# Fitting a nanobody to a 4,5-dioxygenase

An isoleucine sits on a helix of this 4,5-dioxygenase from Pseudomonadota, offering a greasy surface beside a glutamine and a histidine. The starting binder, a 120-residue nanobody, covers it with CDR1 and CDR2, while CDR3 reaches toward a neighboring loop.

Target: MSTRSTNTIQSWHAHVYFDAASRDAAWALRQIIEHALGATIELGRFHERPVGPHPQWSYQIAFTPAHFAEIVSWLTLNHGALDVFIHPNTGDSLSDHRDGALWIGQSYELKLGVFSG

Starting binder: QVQLVESGGGVVQPGRSLRLSCAASGFIRGILYTGWYRQAPGKQRELVASIIIKSGGTNYADSVKGRFTISRDNSKNTMYLQMNSLKPEDTAVYYCATLATLSFRFDFYWGQGTQVTVSS

Every structure and effect on binding here is a computer prediction, with nothing measured. Residues are numbered sequentially along each chain, not by an antibody scheme.

1. Y33E replaces a CDR1 tyrosine that rests on target A28, Q31 and I32. This variant is predicted to bind far less tightly than the starting binder, our working design. No reliable pose emerges, plausibly because a charged glutamate is a poor cover for alanine and isoleucine.

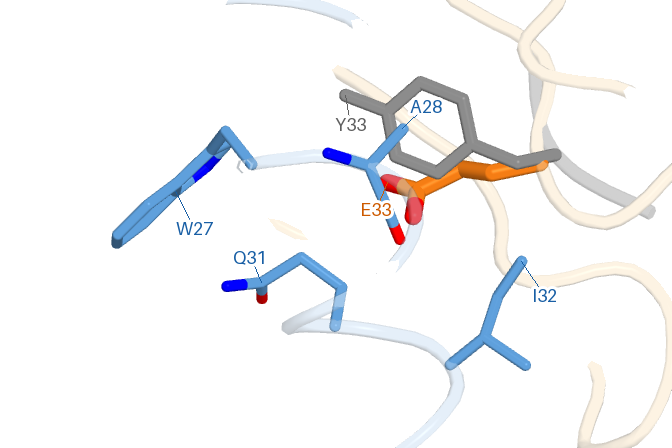
Y33E overlaid on the earlier pose, with the old side chain gray, the new one orange, and target W27, A28, Q31 and I32 blue. These views use one predicted model apiece and draw its polar contacts as dashes; the text counts only contacts that most of the models share.

2. N59H changes a CDR2 residue that grazes target W27 and Q31, while F108K replaces a CDR3 ring lying against target D24, A25 and A28. With both, affinity will probably fall sharply. The binder's placement becomes uncertain. Losing the ring may outweigh any attraction between lysine and D24, though either substitution could be responsible.

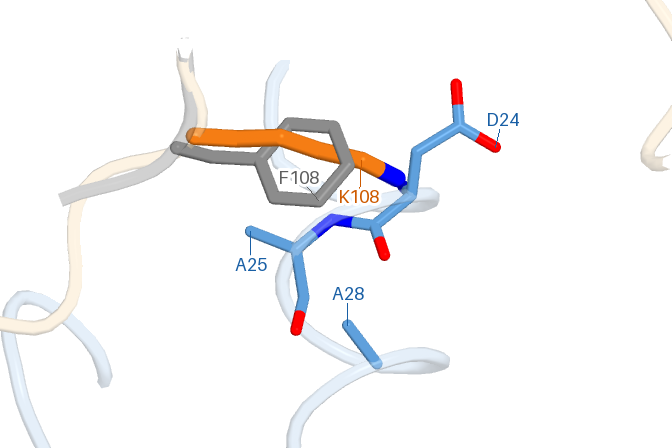
F108K overlaid on the earlier pose, beside target D24, A25 and A28.

3. Y33I puts a branched hydrocarbon where tyrosine meets target A28, Q31 and I32. Applied to this binder, it is predicted to be highly detrimental. The complex has no dependable pose, suggesting that hydrophobicity alone cannot replace the ring.

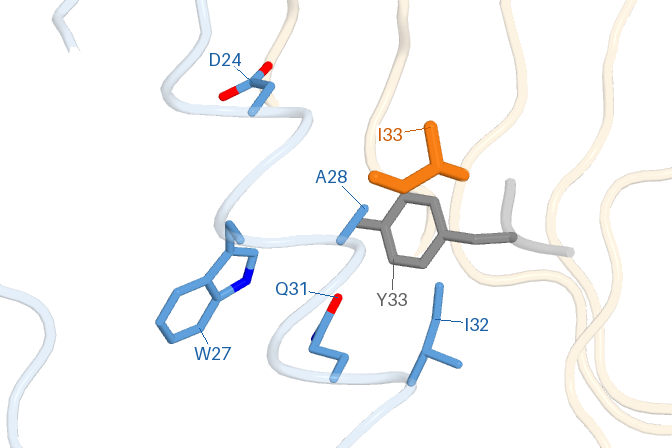
Y33I with target D24, W27, A28, Q31 and I32.

4. R105I replaces the CDR3 arginine that leans on target G80. In the prediction, this variant looks like a worse binder than the working design. Its contacts are uncertain, but a long, flexible, polar side chain may suit the exposed loop backbone better than isoleucine does.

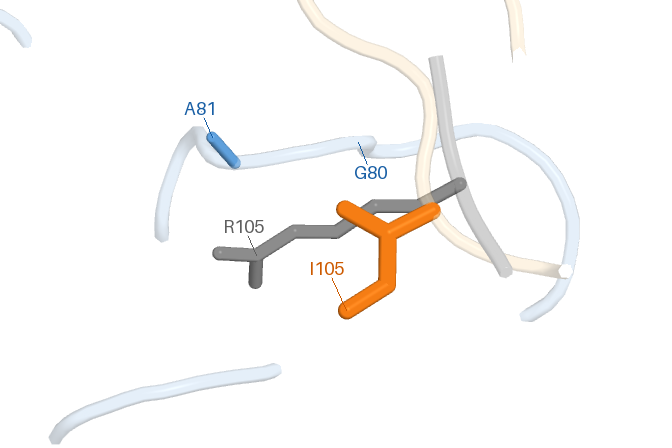
R105I beside target G80 and A81.

5. Consider Y33T, which gives the position facing target A28, Q31 and I32 a small side chain with a hydroxyl. It greatly hurts predicted binding, and no clear pose results. Threonine is probably too short to cover the same surface.

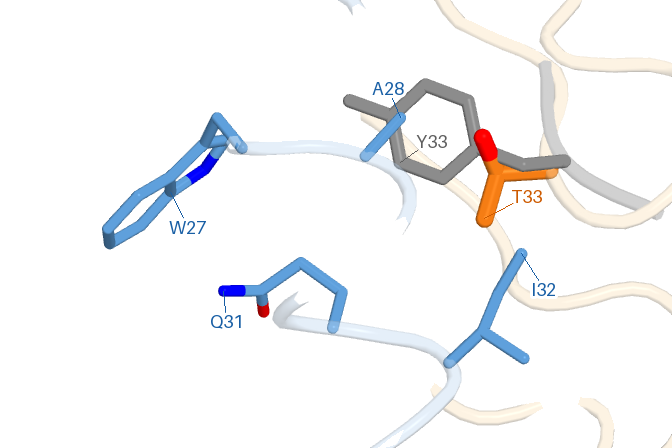
Y33T overlaid on the earlier pose, with target W27, A28, Q31 and I32.

6. S55T adds a methyl group to a CDR2 serine that just brushes target H35. The variant is expected to bind about as tightly as the working design, which stays unchanged. Threonine sits more fully against H35, but that contact apparently adds little.

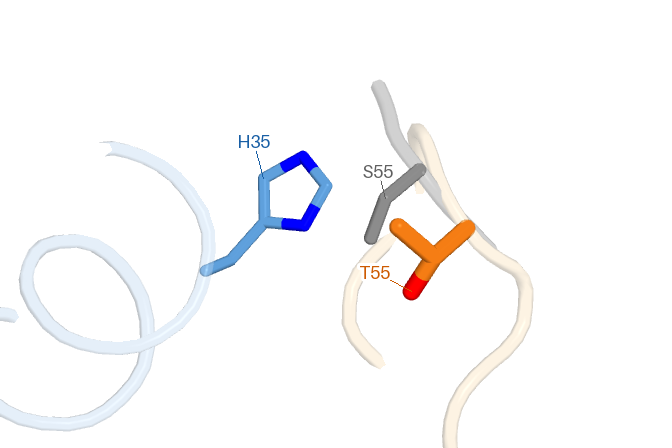
S55T beside target H35.

7. I52Y enlarges a CDR2 residue nestled against target Q31, I32 and H35, and N59L changes the light contact with target W27 and Q31. With this pair, affinity will probably drop steeply. The binder cannot be placed reliably. Tyrosine may crowd the helix, but its effect cannot be separated from the leucine's.

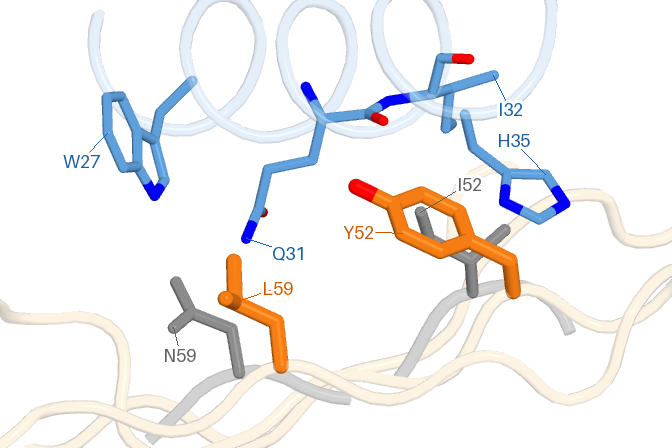
I52Y and N59L with target W27, Q31, I32 and H35.

8. Y33L offers leucine to target A28, Q31 and I32 in place of tyrosine. The substitution is predicted to be very harmful to binding. Again the pose is unresolved, strengthening the inference that this patch prefers a broad aromatic face.

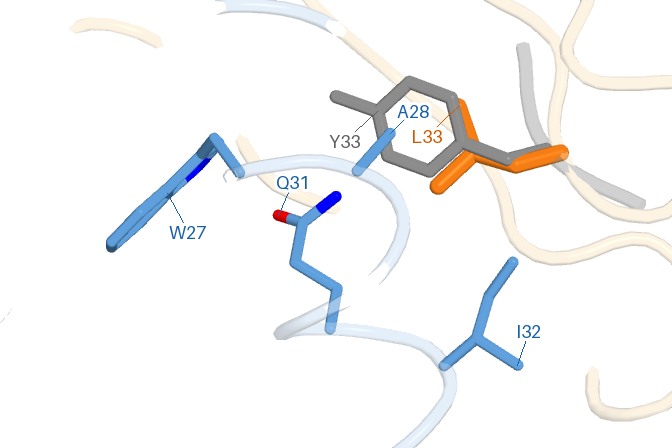
Y33L with target W27, A28, Q31 and I32.

9. I52W puts a bulky ring where isoleucine meets target Q31, I32 and H35, while F106Y adds a hydroxyl to the CDR3 ring touching target N78. The modelled variant looks like a far worse binder than the working design. It has no trustworthy pose. Crowding by tryptophan is plausible, although F106Y may contribute.

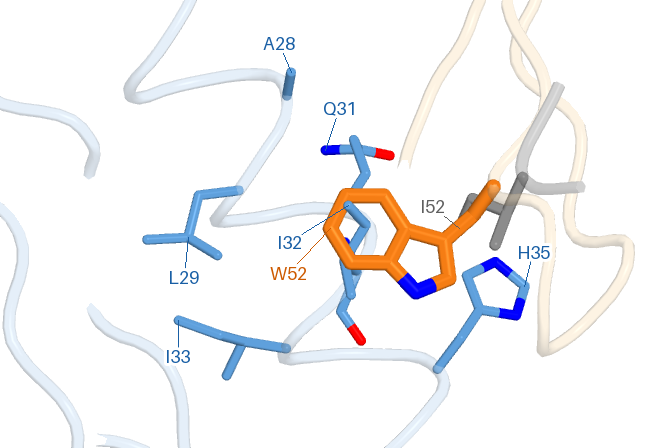
I52W overlaid on the earlier pose, with target residues including Q31, I32 and H35.

10. Take L99I and F108R together. In CDR3, L99 skims target A28, L29 and I32, and F108 covers target D24, A25 and A28. The pair badly hurts predicted binding and leaves the pose in doubt. Both variants with a positive charge at binder position 108 fare poorly, hinting that the ring matters, but neither isolates it.

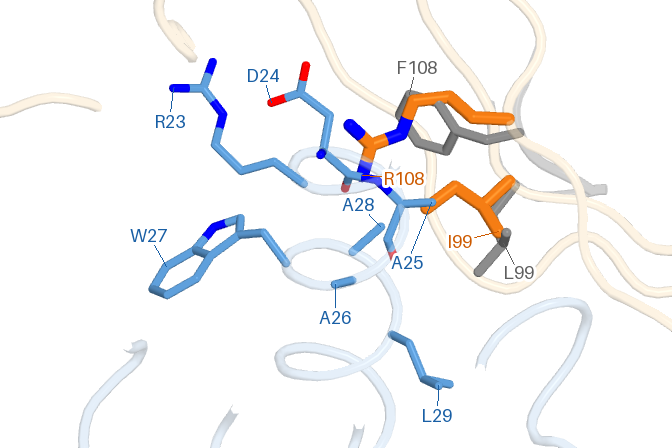
F108R and L99I overlaid on the earlier pose, along target R23 through L29.

11. S55A and G57A put alanines at two CDR2 positions that lightly touch target H35. This variant is predicted to bind far more tightly and becomes the working design. A55 settles against H35, while A57 makes no consistent target contact. So modest a contact change hardly explains the gain. Replacing glycine may stiffen the loop, but the credit belongs to the pair.

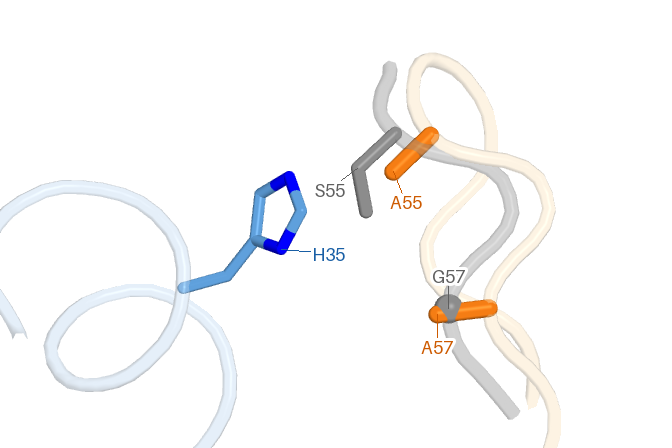
S55A and G57A beside target H35.

12. I52Q makes the side chain against target Q31, I32 and H35 polar. With this substitution, affinity will probably decrease greatly. No convincing pose remains. Together with the aromatic replacements, this suggests that the spot favors a compact hydrophobic residue.

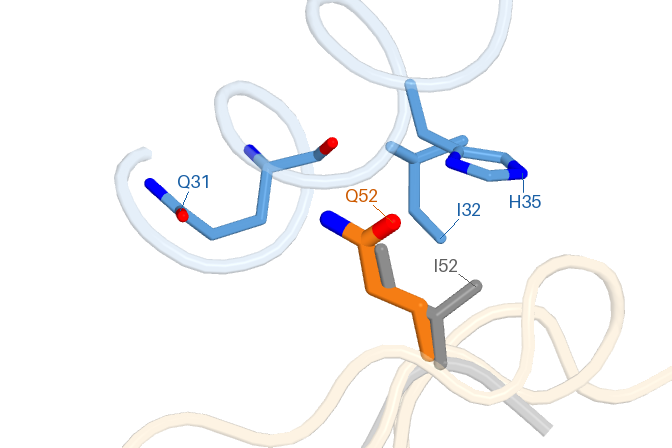
I52Q overlaid on the earlier pose, with target Q31, I32 and H35.

13. L99Y lengthens the CDR3 residue that only skims target A28, L29 and I32. Applied to the working design, it is predicted to be beneficial, and it is carried forward. Y99 presses on target L29 and I32 and hydrogen bonds to the target backbone at N78, H79 and G80. Binder L32 also gains contact with target I32. Tyrosine seems to bridge the site, with its ring on the helix and its hydroxyl at the loop.

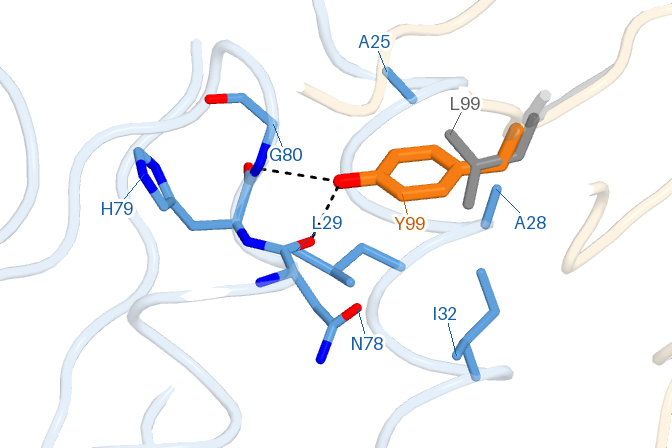
L99Y with target residues including L29, I32, N78, H79 and G80.

14. A55S and Y99L restore two starting residues. In the working design, A55 now only brushes target H35, while Y99 spans the target's helix and loop. This variant looks like a far worse binder in the prediction. S55 and L99 touch the target only lightly, and the backbone hydrogen bonds vanish. Binder L32 loses target I32, although binder F106 picks up target L29. Losing tyrosine probably explains part of the drop, and serine may add to it.

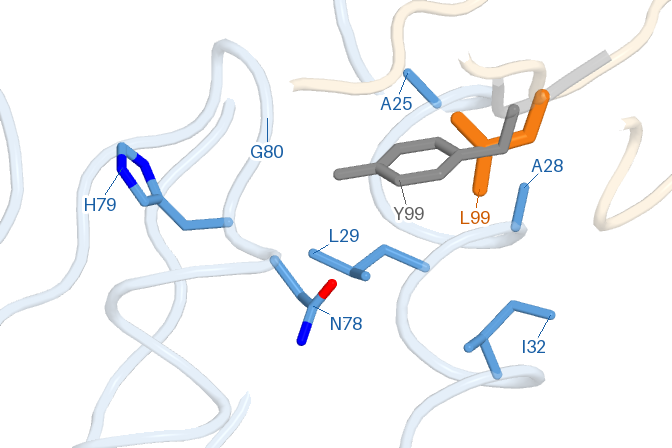
Y99L with target residues including A28, L29, I32 and N78 through G80.

15. Now consider Y99H and D107S. The first shortens the ring linking target L29 and I32 to the loop backbone, and the second replaces a CDR3 aspartate grazing target A81. Together they severely hurt predicted binding. H99 keeps I32 but loses L29 and the hydrogen bonds, S107 brushes target G80 and A81, and binder R105 comes off G80. Histidine may be too short to bridge the site, though D107S could share the blame.

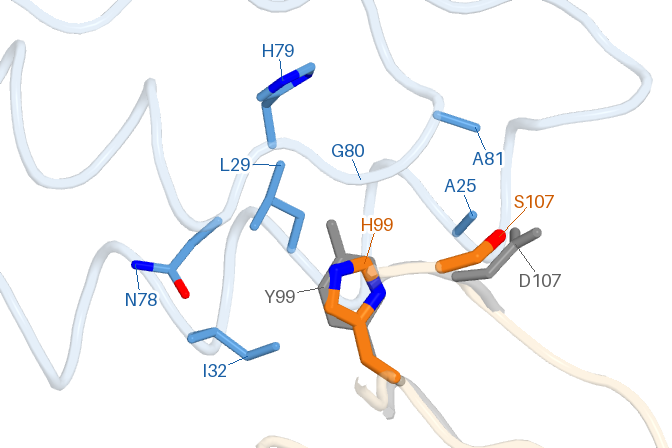
Y99H and D107S with target residues including L29, I32 and N78 through A81.

16. A55P puts proline at the CDR2 position lightly touching target H35. The variant is expected to bind about as tightly as the working design, so alanine stays. Proline lies closer against H35, but as with threonine, fuller contact here brings no evident benefit.

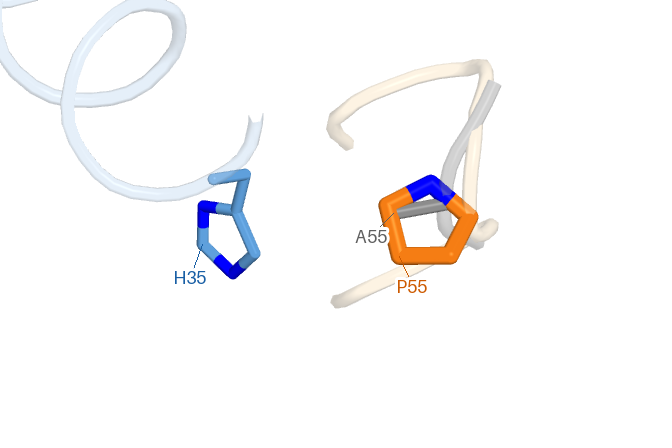
A55P beside target H35.

17. Y33L replaces the ring now resting on target A28 and I32, and I52V trims the residue against target Q31, I32 and H35. With both, affinity will probably decrease. L33 touches A28, Q31 and I32, while V52 keeps Q31 and H35 but loses I32. The smaller side chains probably cover the helix less well, though their separate shares are unknown.

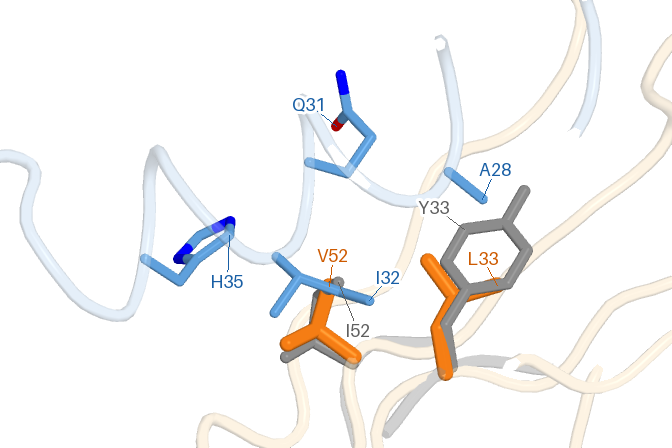
Y33L and I52V with target A28, Q31, I32 and H35.

The best design overall is variant 13, which carries S55A, G57A and L99Y. It has a confidently modelled interface and is predicted to bind far better than the starting binder.

Final binder: QVQLVESGGGVVQPGRSLRLSCAASGFIRGILYTGWYRQAPGKQRELVASIIIKAGATNYADSVKGRFTISRDNSKNTMYLQMNSLKPEDTAVYYCATYATLSFRFDFYWGQGTQVTVSS

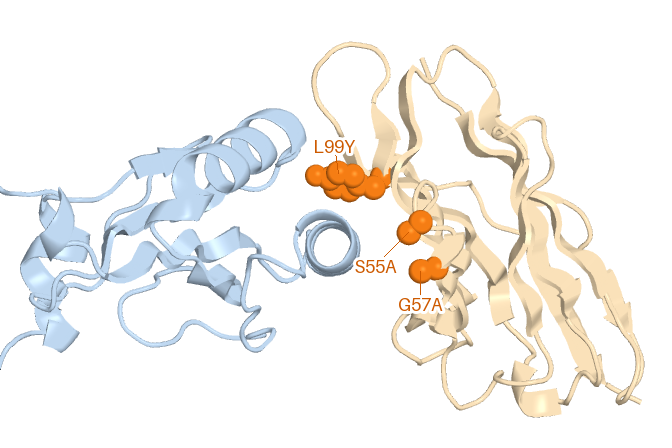
The final complex, with the target pale blue, the binder pale orange, and the side chains from S55A, G57A and L99Y as orange spheres.

What does this target want? The predictions favor hydrophobic cover around target I32, supplied by binder L32, a tyrosine at 33 and a compact isoleucine at 52. They also favor tyrosine at binder position 99, long enough to touch the helix and hydrogen bond to the target backbone from N78 to G80. Near target H35, alanines at binder positions 55 and 57 are favored as a pair, with proline tolerated at 55.

Around this core, binder F108 covers target D24, A25 and A28, while binder R105 and F106 meet target G80 and N78, respectively. The binder's framework surrounds target D24 with Y37, W110 and a salt bridge from R45, though no variant tests these.

The predictions argue against smaller or charged replacements for binder Y33, glutamine at 52 and isoleucine at 105. Bulky rings at 52, histidine at 99 and positive charges at 108 also look best avoided, although that evidence comes only from paired substitutions.